Q: A phenylalanine sits amid the mostly helical site on this target, a globin domain-containing protein from Mandibulata, with nonpolar neighbours around it and charged ones farther out. The binder is a 94-residue minibinder.

Target: MTTLDESIQALENVDAFTAYLHQVGRSHTRVPGYKKEYFWRIQKPFLEAVSETLGDRYTENMETIYTVTIQFILETLVKGFEIGEKEKGV

Starting binder: SNINSKPGRSLKNALIEVFGISEKDGKEALRLILKVIEDGPDDFEREAKKISAGGIPSLELIMILKIIAKLVKIIKLQQKMAKRHAAEKAAANN

Folding the sequences together gives this model.
Amino acid sequence: MTTLDESIQALENVDAFTAYLHQVGRSHTRVPGYKKEYFWRIQKPFLEAVSETLGDRYTENMETIYTVTIQFILETLVKGFEIGEKEKGV
Amino acid sequence: SNINSKPGRSLKNALIEVFGISEKDGKEALRLILKVIEDGPDDFEREAKKISAGGIPSLELIMILKIIAKLVKIIKLQQKMAKRHAAEKAAANN
Repeated sequence: MTTLDESIQALENVDAFTAYLHQVGRSHTRVPGYKKEYFWRIQKPFLEAVSETLGDRYTENMETIYTVTIQFILETLVKGFEIGEKEKGV
Repeated sequence: SNINSKPGRSLKNALIEVFGISEKDGKEALRLILKVIEDGPDDFEREAKKISAGGIPSLELIMILKIIAKLVKIIKLQQKMAKRHAAEKAAANN
């Protein structure tokens, strides 16, 4: 069991955070030409900024924490977008 | 400061493009993200309040700040759990 999974589960109002991320992702279906893949543009620049900022302090554990956290956030935004697409597409 | 680094500028530009925020709001979001990364998550709410006190933030900036606040909380919890596991490992080696 990873400590990151424990941290996410211990987060107060995780259902509210997930719902908020879904709402944010869903709202982007209103932007003409917006593609769910656009959210992923954040991932690489974010992780590179983490690596540069921490420098020699950047541990494997920190890399795991940041990687899983940003992936969770972006996946959840995409899921919200997909929900919004289904609501429009019917 | 990493604000002006290539990765920092790339992250700011991605935030602006993906969330449709202003350059000003992108710089503020970047600053807070980098501060959390560099200095840790302590005092994040105090720093975020300074942005609100400087005027009415856009709805899009509020959206990003809420996401950053939860990211900060996840990082803080992970740091707490890592300290606990290190202490448990040290105790087990006695």

How do they meet?

A: All structures and binding effects here come from computation rather than measurement. That phenylalanine is the target's F46, touched by L11 from binder helix 1, I33 from helix 2 and L71 from helix 3. Each step mutates the best design so far, initially the starting binder.

Q: What happens with E17Q and R84V?

A: The modelled interface is about as good as before. In helix 1, E17 forms a salt bridge with the target's R41, which neutral glutamine only grazes, so that bridge seems dispensable. Position 84 has no steady contact either way. Neither mutation is kept.

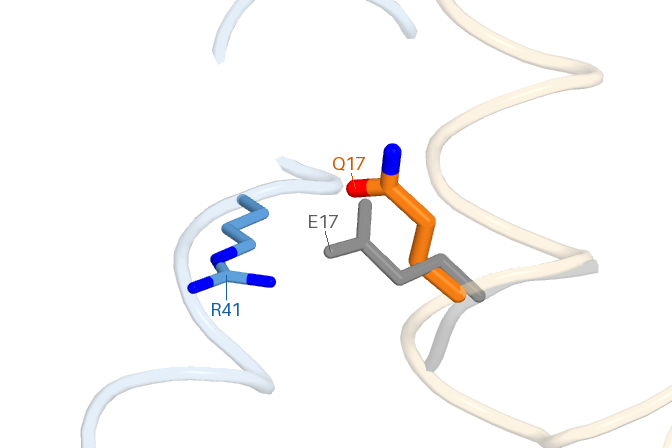
E17Q beside the target's R41, with the old side chain gray, the new one orange and target residues blue. Only one of the repeated predictions is pictured each time, with dashes for its possible hydrogen bonds; the description keeps to bonds found in a majority of the models.

Q: And L77Q?

A: Predicted binding is essentially unchanged. This helix 3 leucine only brushes the target's S7, so glutamine, with no steady contact, has little to lose. The mutation is left behind.

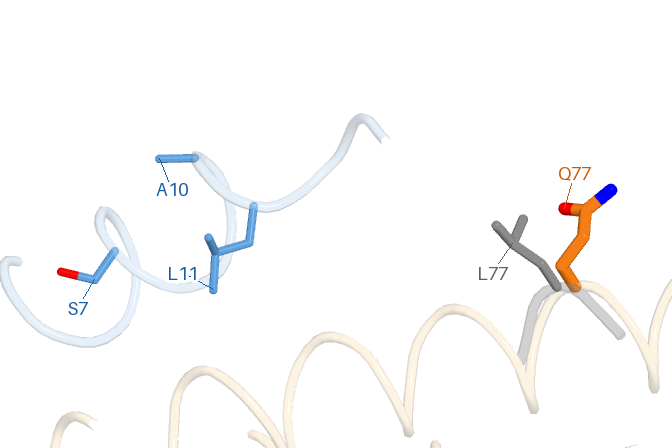
L77Q with the target's S7, A10 and L11.

Q: What does S10V do?

A: It makes a comparable predicted binder and is not kept. Serine and the greasier valine both rest against the target's P45 from helix 1, while the binder's S5 loses its hydrogen bond to the target's E52.

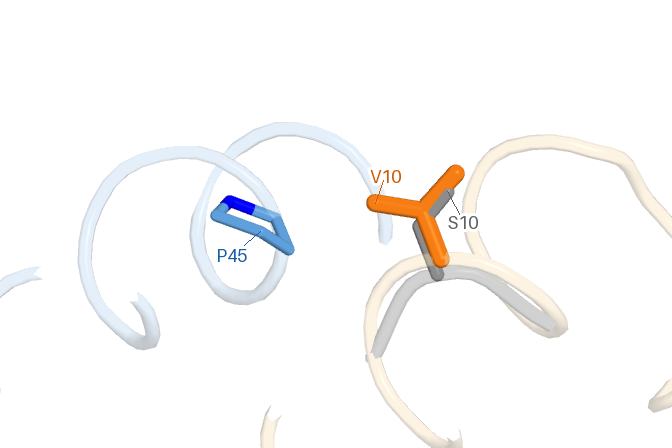
S10V with the target's P45.

Q: How about E38P with I75T?

A: The modelled interface deteriorates, and both are dropped. In helix 2, E38 lies against the target's T53 and hydrogen-bonds through its backbone to R57; proline only skims the target's L54 and R57. In helix 3, threonine touches the target's I65, where isoleucine met Y66. Proline may strain the helix and threonine offers less nonpolar surface, but their effects cannot be separated.

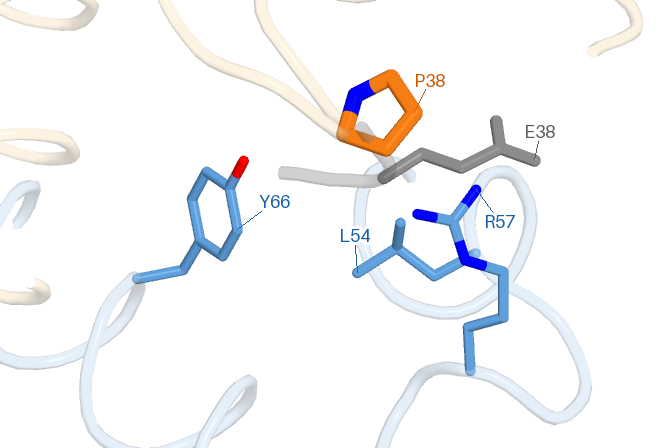
E38P with the target's L54, R57 and Y66, the old binder laid onto the new pose.

Q: What comes of M63E and Q78L?

A: Predicted binding stays about level, so the pair is not adopted. These helix 3 positions start with M63 against the target's Y20 and V24, and Q78 against its I65. The pose shifts and neither new side chain makes steady contact. The contacts do not explain why this costs so little.

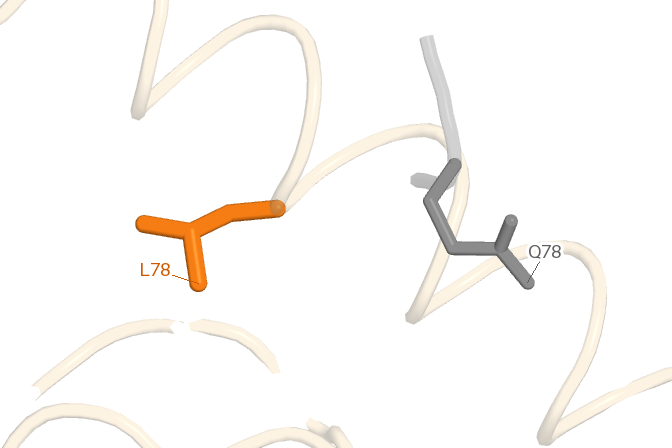
Q78L, with the old binder laid onto the new pose and no target residue close enough to draw.

Q: And L34E with L71V?

A: The result is a poorer predicted binder, which is discarded. Position 34 in helix 2 is marginal, grazing the target's T53 before and after. L71 reaches the target's F46, T69 and I73, whereas the shorter valine meets F17 and T69. Lost reach into that nonpolar patch is a plausible cause, though the added charge could contribute.

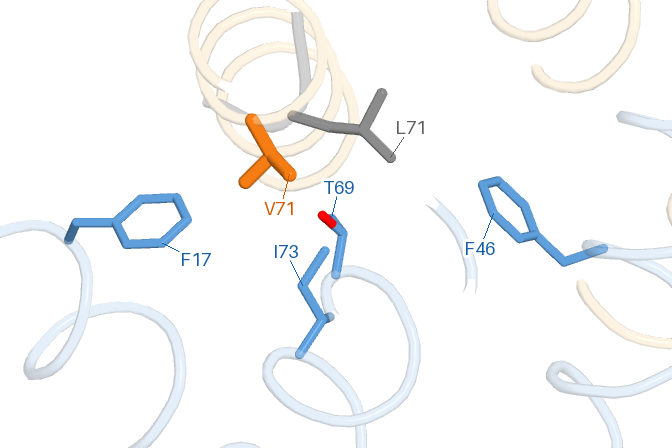
L71V with the target's F17, F46, T69 and I73.

Q: What about I37M and K70W?

A: The modelled interface holds roughly steady. In helix 2, methionine keeps isoleucine's contacts with the target's V50, T53 and Y66, trading L54 for F46, which the binder's I33 stops touching. In helix 3, tryptophan leans on the target's F17 as lysine did. Packing seems rearranged without net gain, and neither is kept.

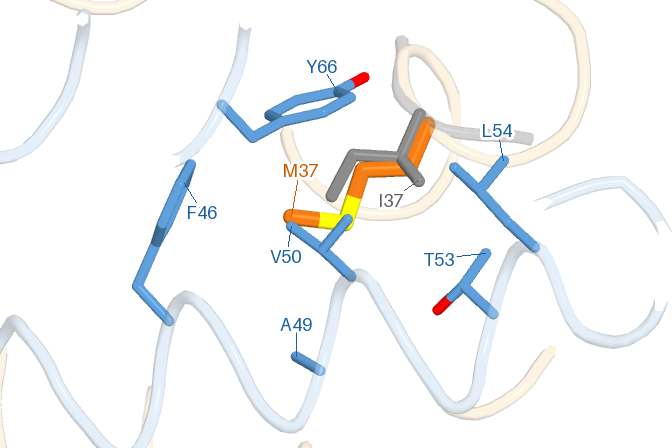
I37M with the target's F46, A49, V50, T53, L54 and Y66.

Q: What does L11N do?

A: It is predicted to impair binding severely and is rejected. Leucine sits against the target's P45 and F46; with asparagine, no reliable pose emerges. Those rings offer a polar amide no good hydrogen-bonding partner, which suggests the position needs a nonpolar side chain.

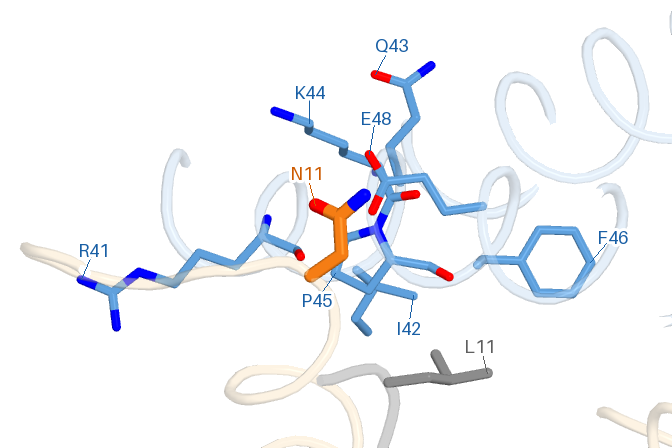
L11N laid onto the earlier pose, with target residues including I42, P45 and F46.

Q: And L11H with E38D?

A: This is a far poorer predicted binder, also rejected. The model cannot place it confidently, so nothing can be said to replace leucine's contacts with the target's P45 and F46, or glutamate's with T53 and R57. A polar histidine at 11 would fit the asparagine result, but E38D may share the blame.

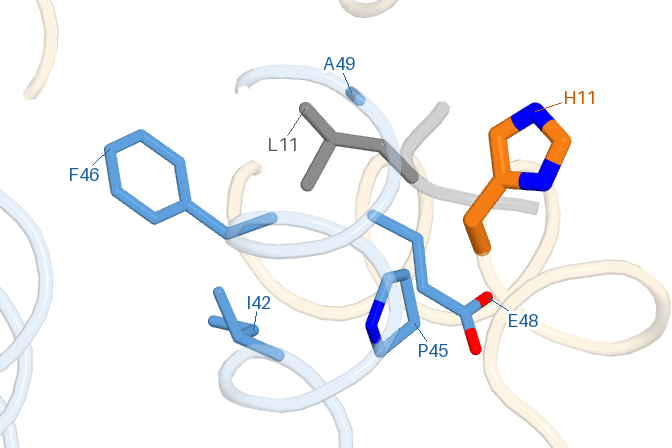
L11H laid onto the earlier pose, with target residues including P45, F46 and A49.

Q: How do L15F and F19E fare?

A: The modelled interface deteriorates sharply, leaving no trustworthy pose, and neither is kept. In helix 1, L15 brushes the target's I42 and F19 presses against it. Extra bulk at 15 could crowd that spot, and a charge at 19 would suit it poorly.

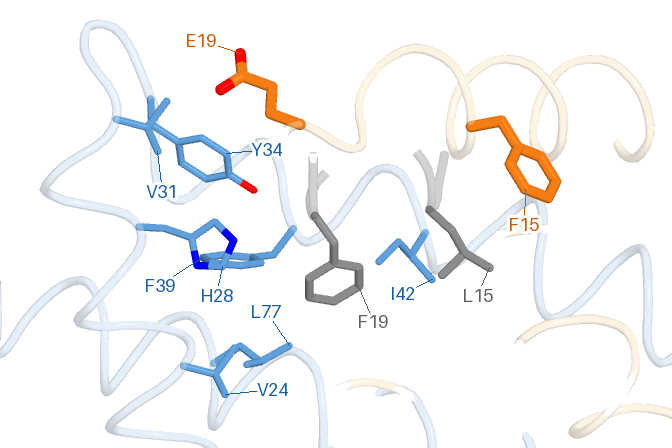
F19E and L15F laid onto the earlier pose, with target residues including H28, F39 and I42.

Q: What about F19P?

A: Binding is predicted to be greatly impaired, with no dependable pose, so it is dropped. Proline removes the ring that meets the target's I42, and it lacks the backbone amide hydrogen a helix normally uses. Either could matter.

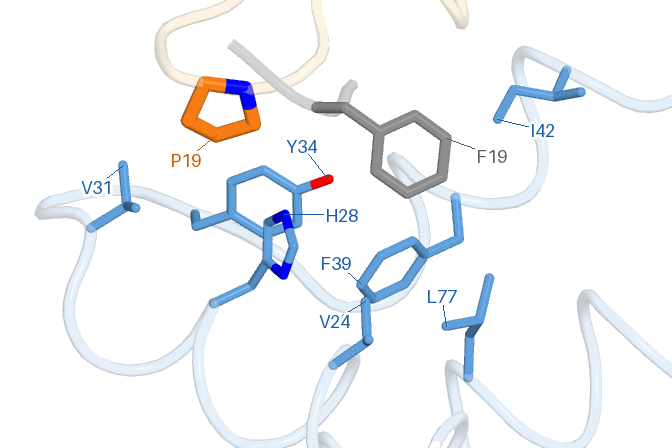
F19P laid onto the earlier pose, with target residues including Y34, F39 and I42.

Q: And F19Q?

A: It too is a much poorer predicted binder, with an uncertain pose, and is discarded. Glutamine is uncharged and comfortable in helices, so the likelier problem is the loss of phenylalanine's nonpolar bulk beside the target's I42.

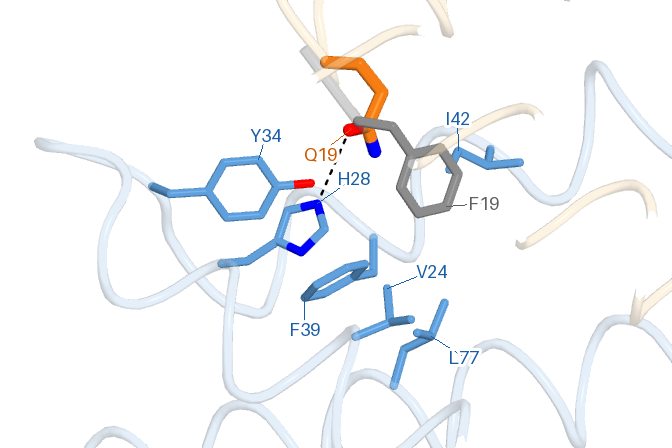
F19Q with target residues including V24, H28, F39 and I42.

Q: What happens with L11M and L71N?

A: Together they are predicted to impair binding and are not kept. Methionine retains the target's P45 and F46 and adds I42. Asparagine hydrogen-bonds to the target's T69 but gives up F46 and I73, as valine did. That repeated loss points toward position 71, though neither step isolates it.

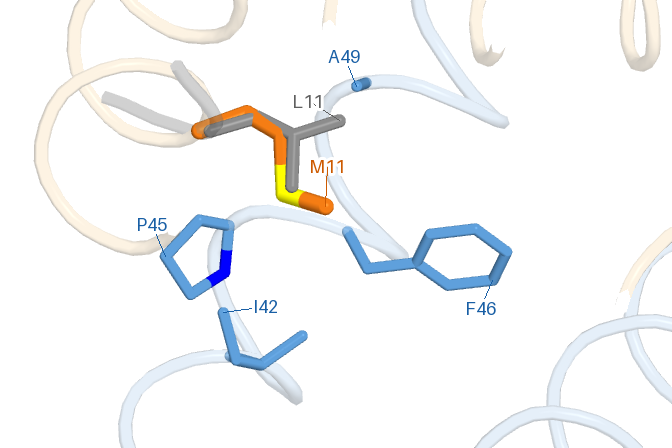
L11M with the target's I42, P45, F46 and A49.

Q: And N2R with F19Y?

A: The modelled interface deteriorates greatly, and both are dropped. In the binder's opening loop, N2 touches the target's E52 and hydrogen-bonds to T53; arginine touches T53 and bonds to the E52 backbone. Tyrosine keeps the target's I42 and adds H28, while the binder's M63 leaves the target's Y20. These contacts do not explain so large a decline. The hydroxyl may be unwelcome, but N2R cannot be excluded.

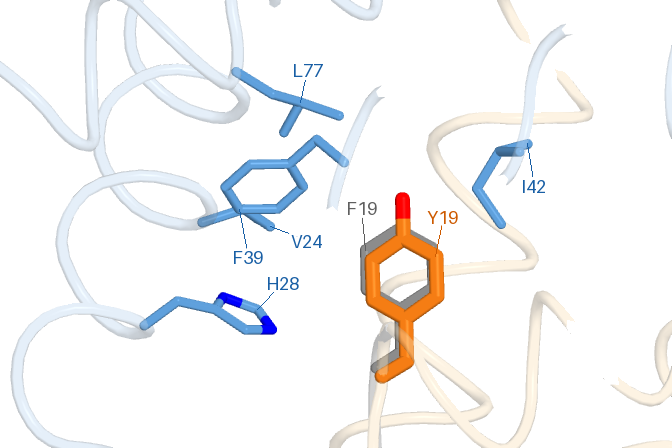
F19Y with target residues including H28, F39 and I42.

Q: What do M81Q and R84E do?

A: Predicted binding barely moves, and neither is adopted. Both lie late in helix 3, where M81 only grazes the target's T3 and S7 and R84 has no steady partner. Neither replacement engages the target, which probably explains the tolerance.

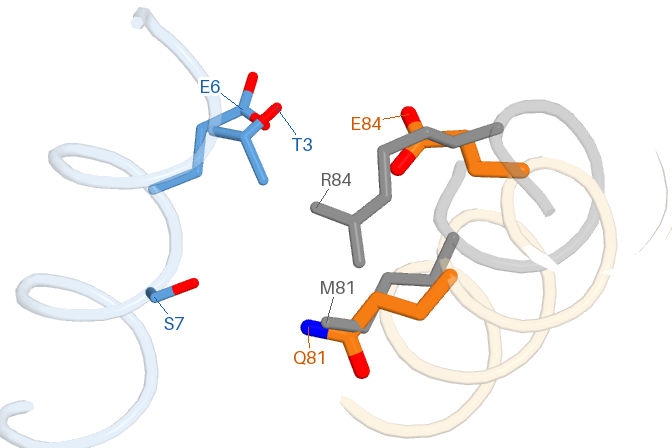
M81Q and R84E with the target's T3, E6 and S7.

Q: What about Q78L alone?

A: The modelled interface improves, and this becomes the best design so far. Glutamine touches the target's I65; leucine spans I65 and V68, a good match for their hydrocarbon side chains. The binder's K70 also gains a hydrogen bond to the backbone of the target's F17 and contact with L21, although some packing elsewhere is lost. The earlier pairing suggests that M63E offset this benefit.

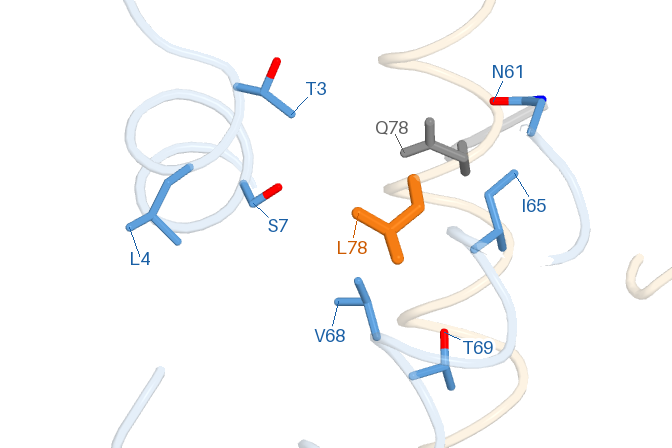
Q78L with target residues including N61, I65, V68 and T69.

Q: And A14E with Q79M?

A: They are predicted to improve binding, and both join Q78L in the best design so far. In helix 1, A14 touches the target's I42, whereas glutamate forms a salt bridge with R41. In helix 3, Q79 only skims the target's M62 and I65, whereas methionine settles against V24 and H28, across the site.

The pose shifts as well: the binder's L15 takes up the target's I42 as F19 leaves it, and the binder's I37 gains the target's F46 and a backbone hydrogen bond to Y66. Charge pairing, new packing and repositioning could all help, so neither mutation earns the credit alone.

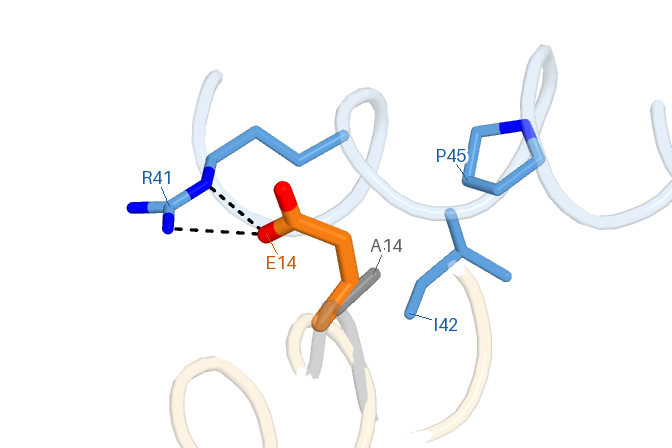
A14E with the target's R41, I42 and P45.

Q: What does I67V do?

A: The modelled interface is much the same, and isoleucine stays. In the shifted pose, both side chains reach the target's Y66 and T69 from helix 3, so the extra carbon seems to add little.

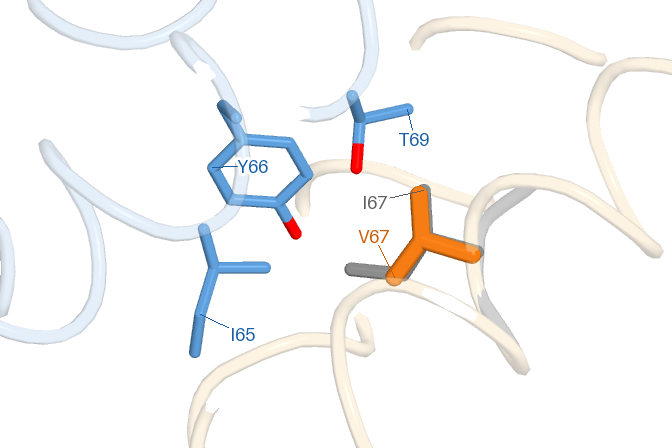
I67V with the target's I65, Y66 and T69.

Q: Which design is best overall?

A: The one carrying A14E, Q78L and Q79M, a far better predicted binder than the start.

Final binder: SNINSKPGRSLKNELIEVFGISEKDGKEALRLILKVIEDGPDDFEREAKKISAGGIPSLELIMILKIIAKLVKIIKLLMKMAKRHAAEKAAANN

Its interface is confidently modelled, with helix 3 repositioned. L78 no longer has a steady target contact, so its earlier benefit may not persist in the same form.

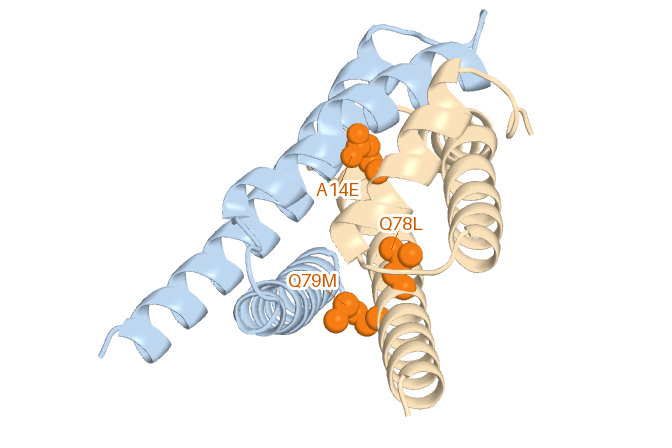
The final complex, with the target pale blue, the binder pale orange and side chains that differ from the start as orange spheres.

Q: So what does this target want from a binder?

A: The predictions favor nonpolar coverage around the target's F46. Binder position 11 suits leucine against the target's P45 and F46, and 71 seems to need leucine's reach to F46 and I73. Binder I37 covers the target's F46, V50, L54 and Y66, while L15 and V18 cover its I42. In the final pose, the binder's I68, V72, I75 and M79 line the target's stretch from F17 to H28, although only 79 was mutated into that role.

At the edges, the final model pairs acidic side chains with arginines: binder E14 and E17 with the target's R41, and binder D42 and E45 with its R57. Binder positions 77, 81 and 84 appear tolerant.

The predictions argue against polar residues at 11, shorter ones at 71 and proline at 19 or 38, although the evidence for 71 and 38 comes from paired mutations. They also favor keeping F19: every variant replacing it fares far worse in the starting pose, even though it makes no steady contact in the final one.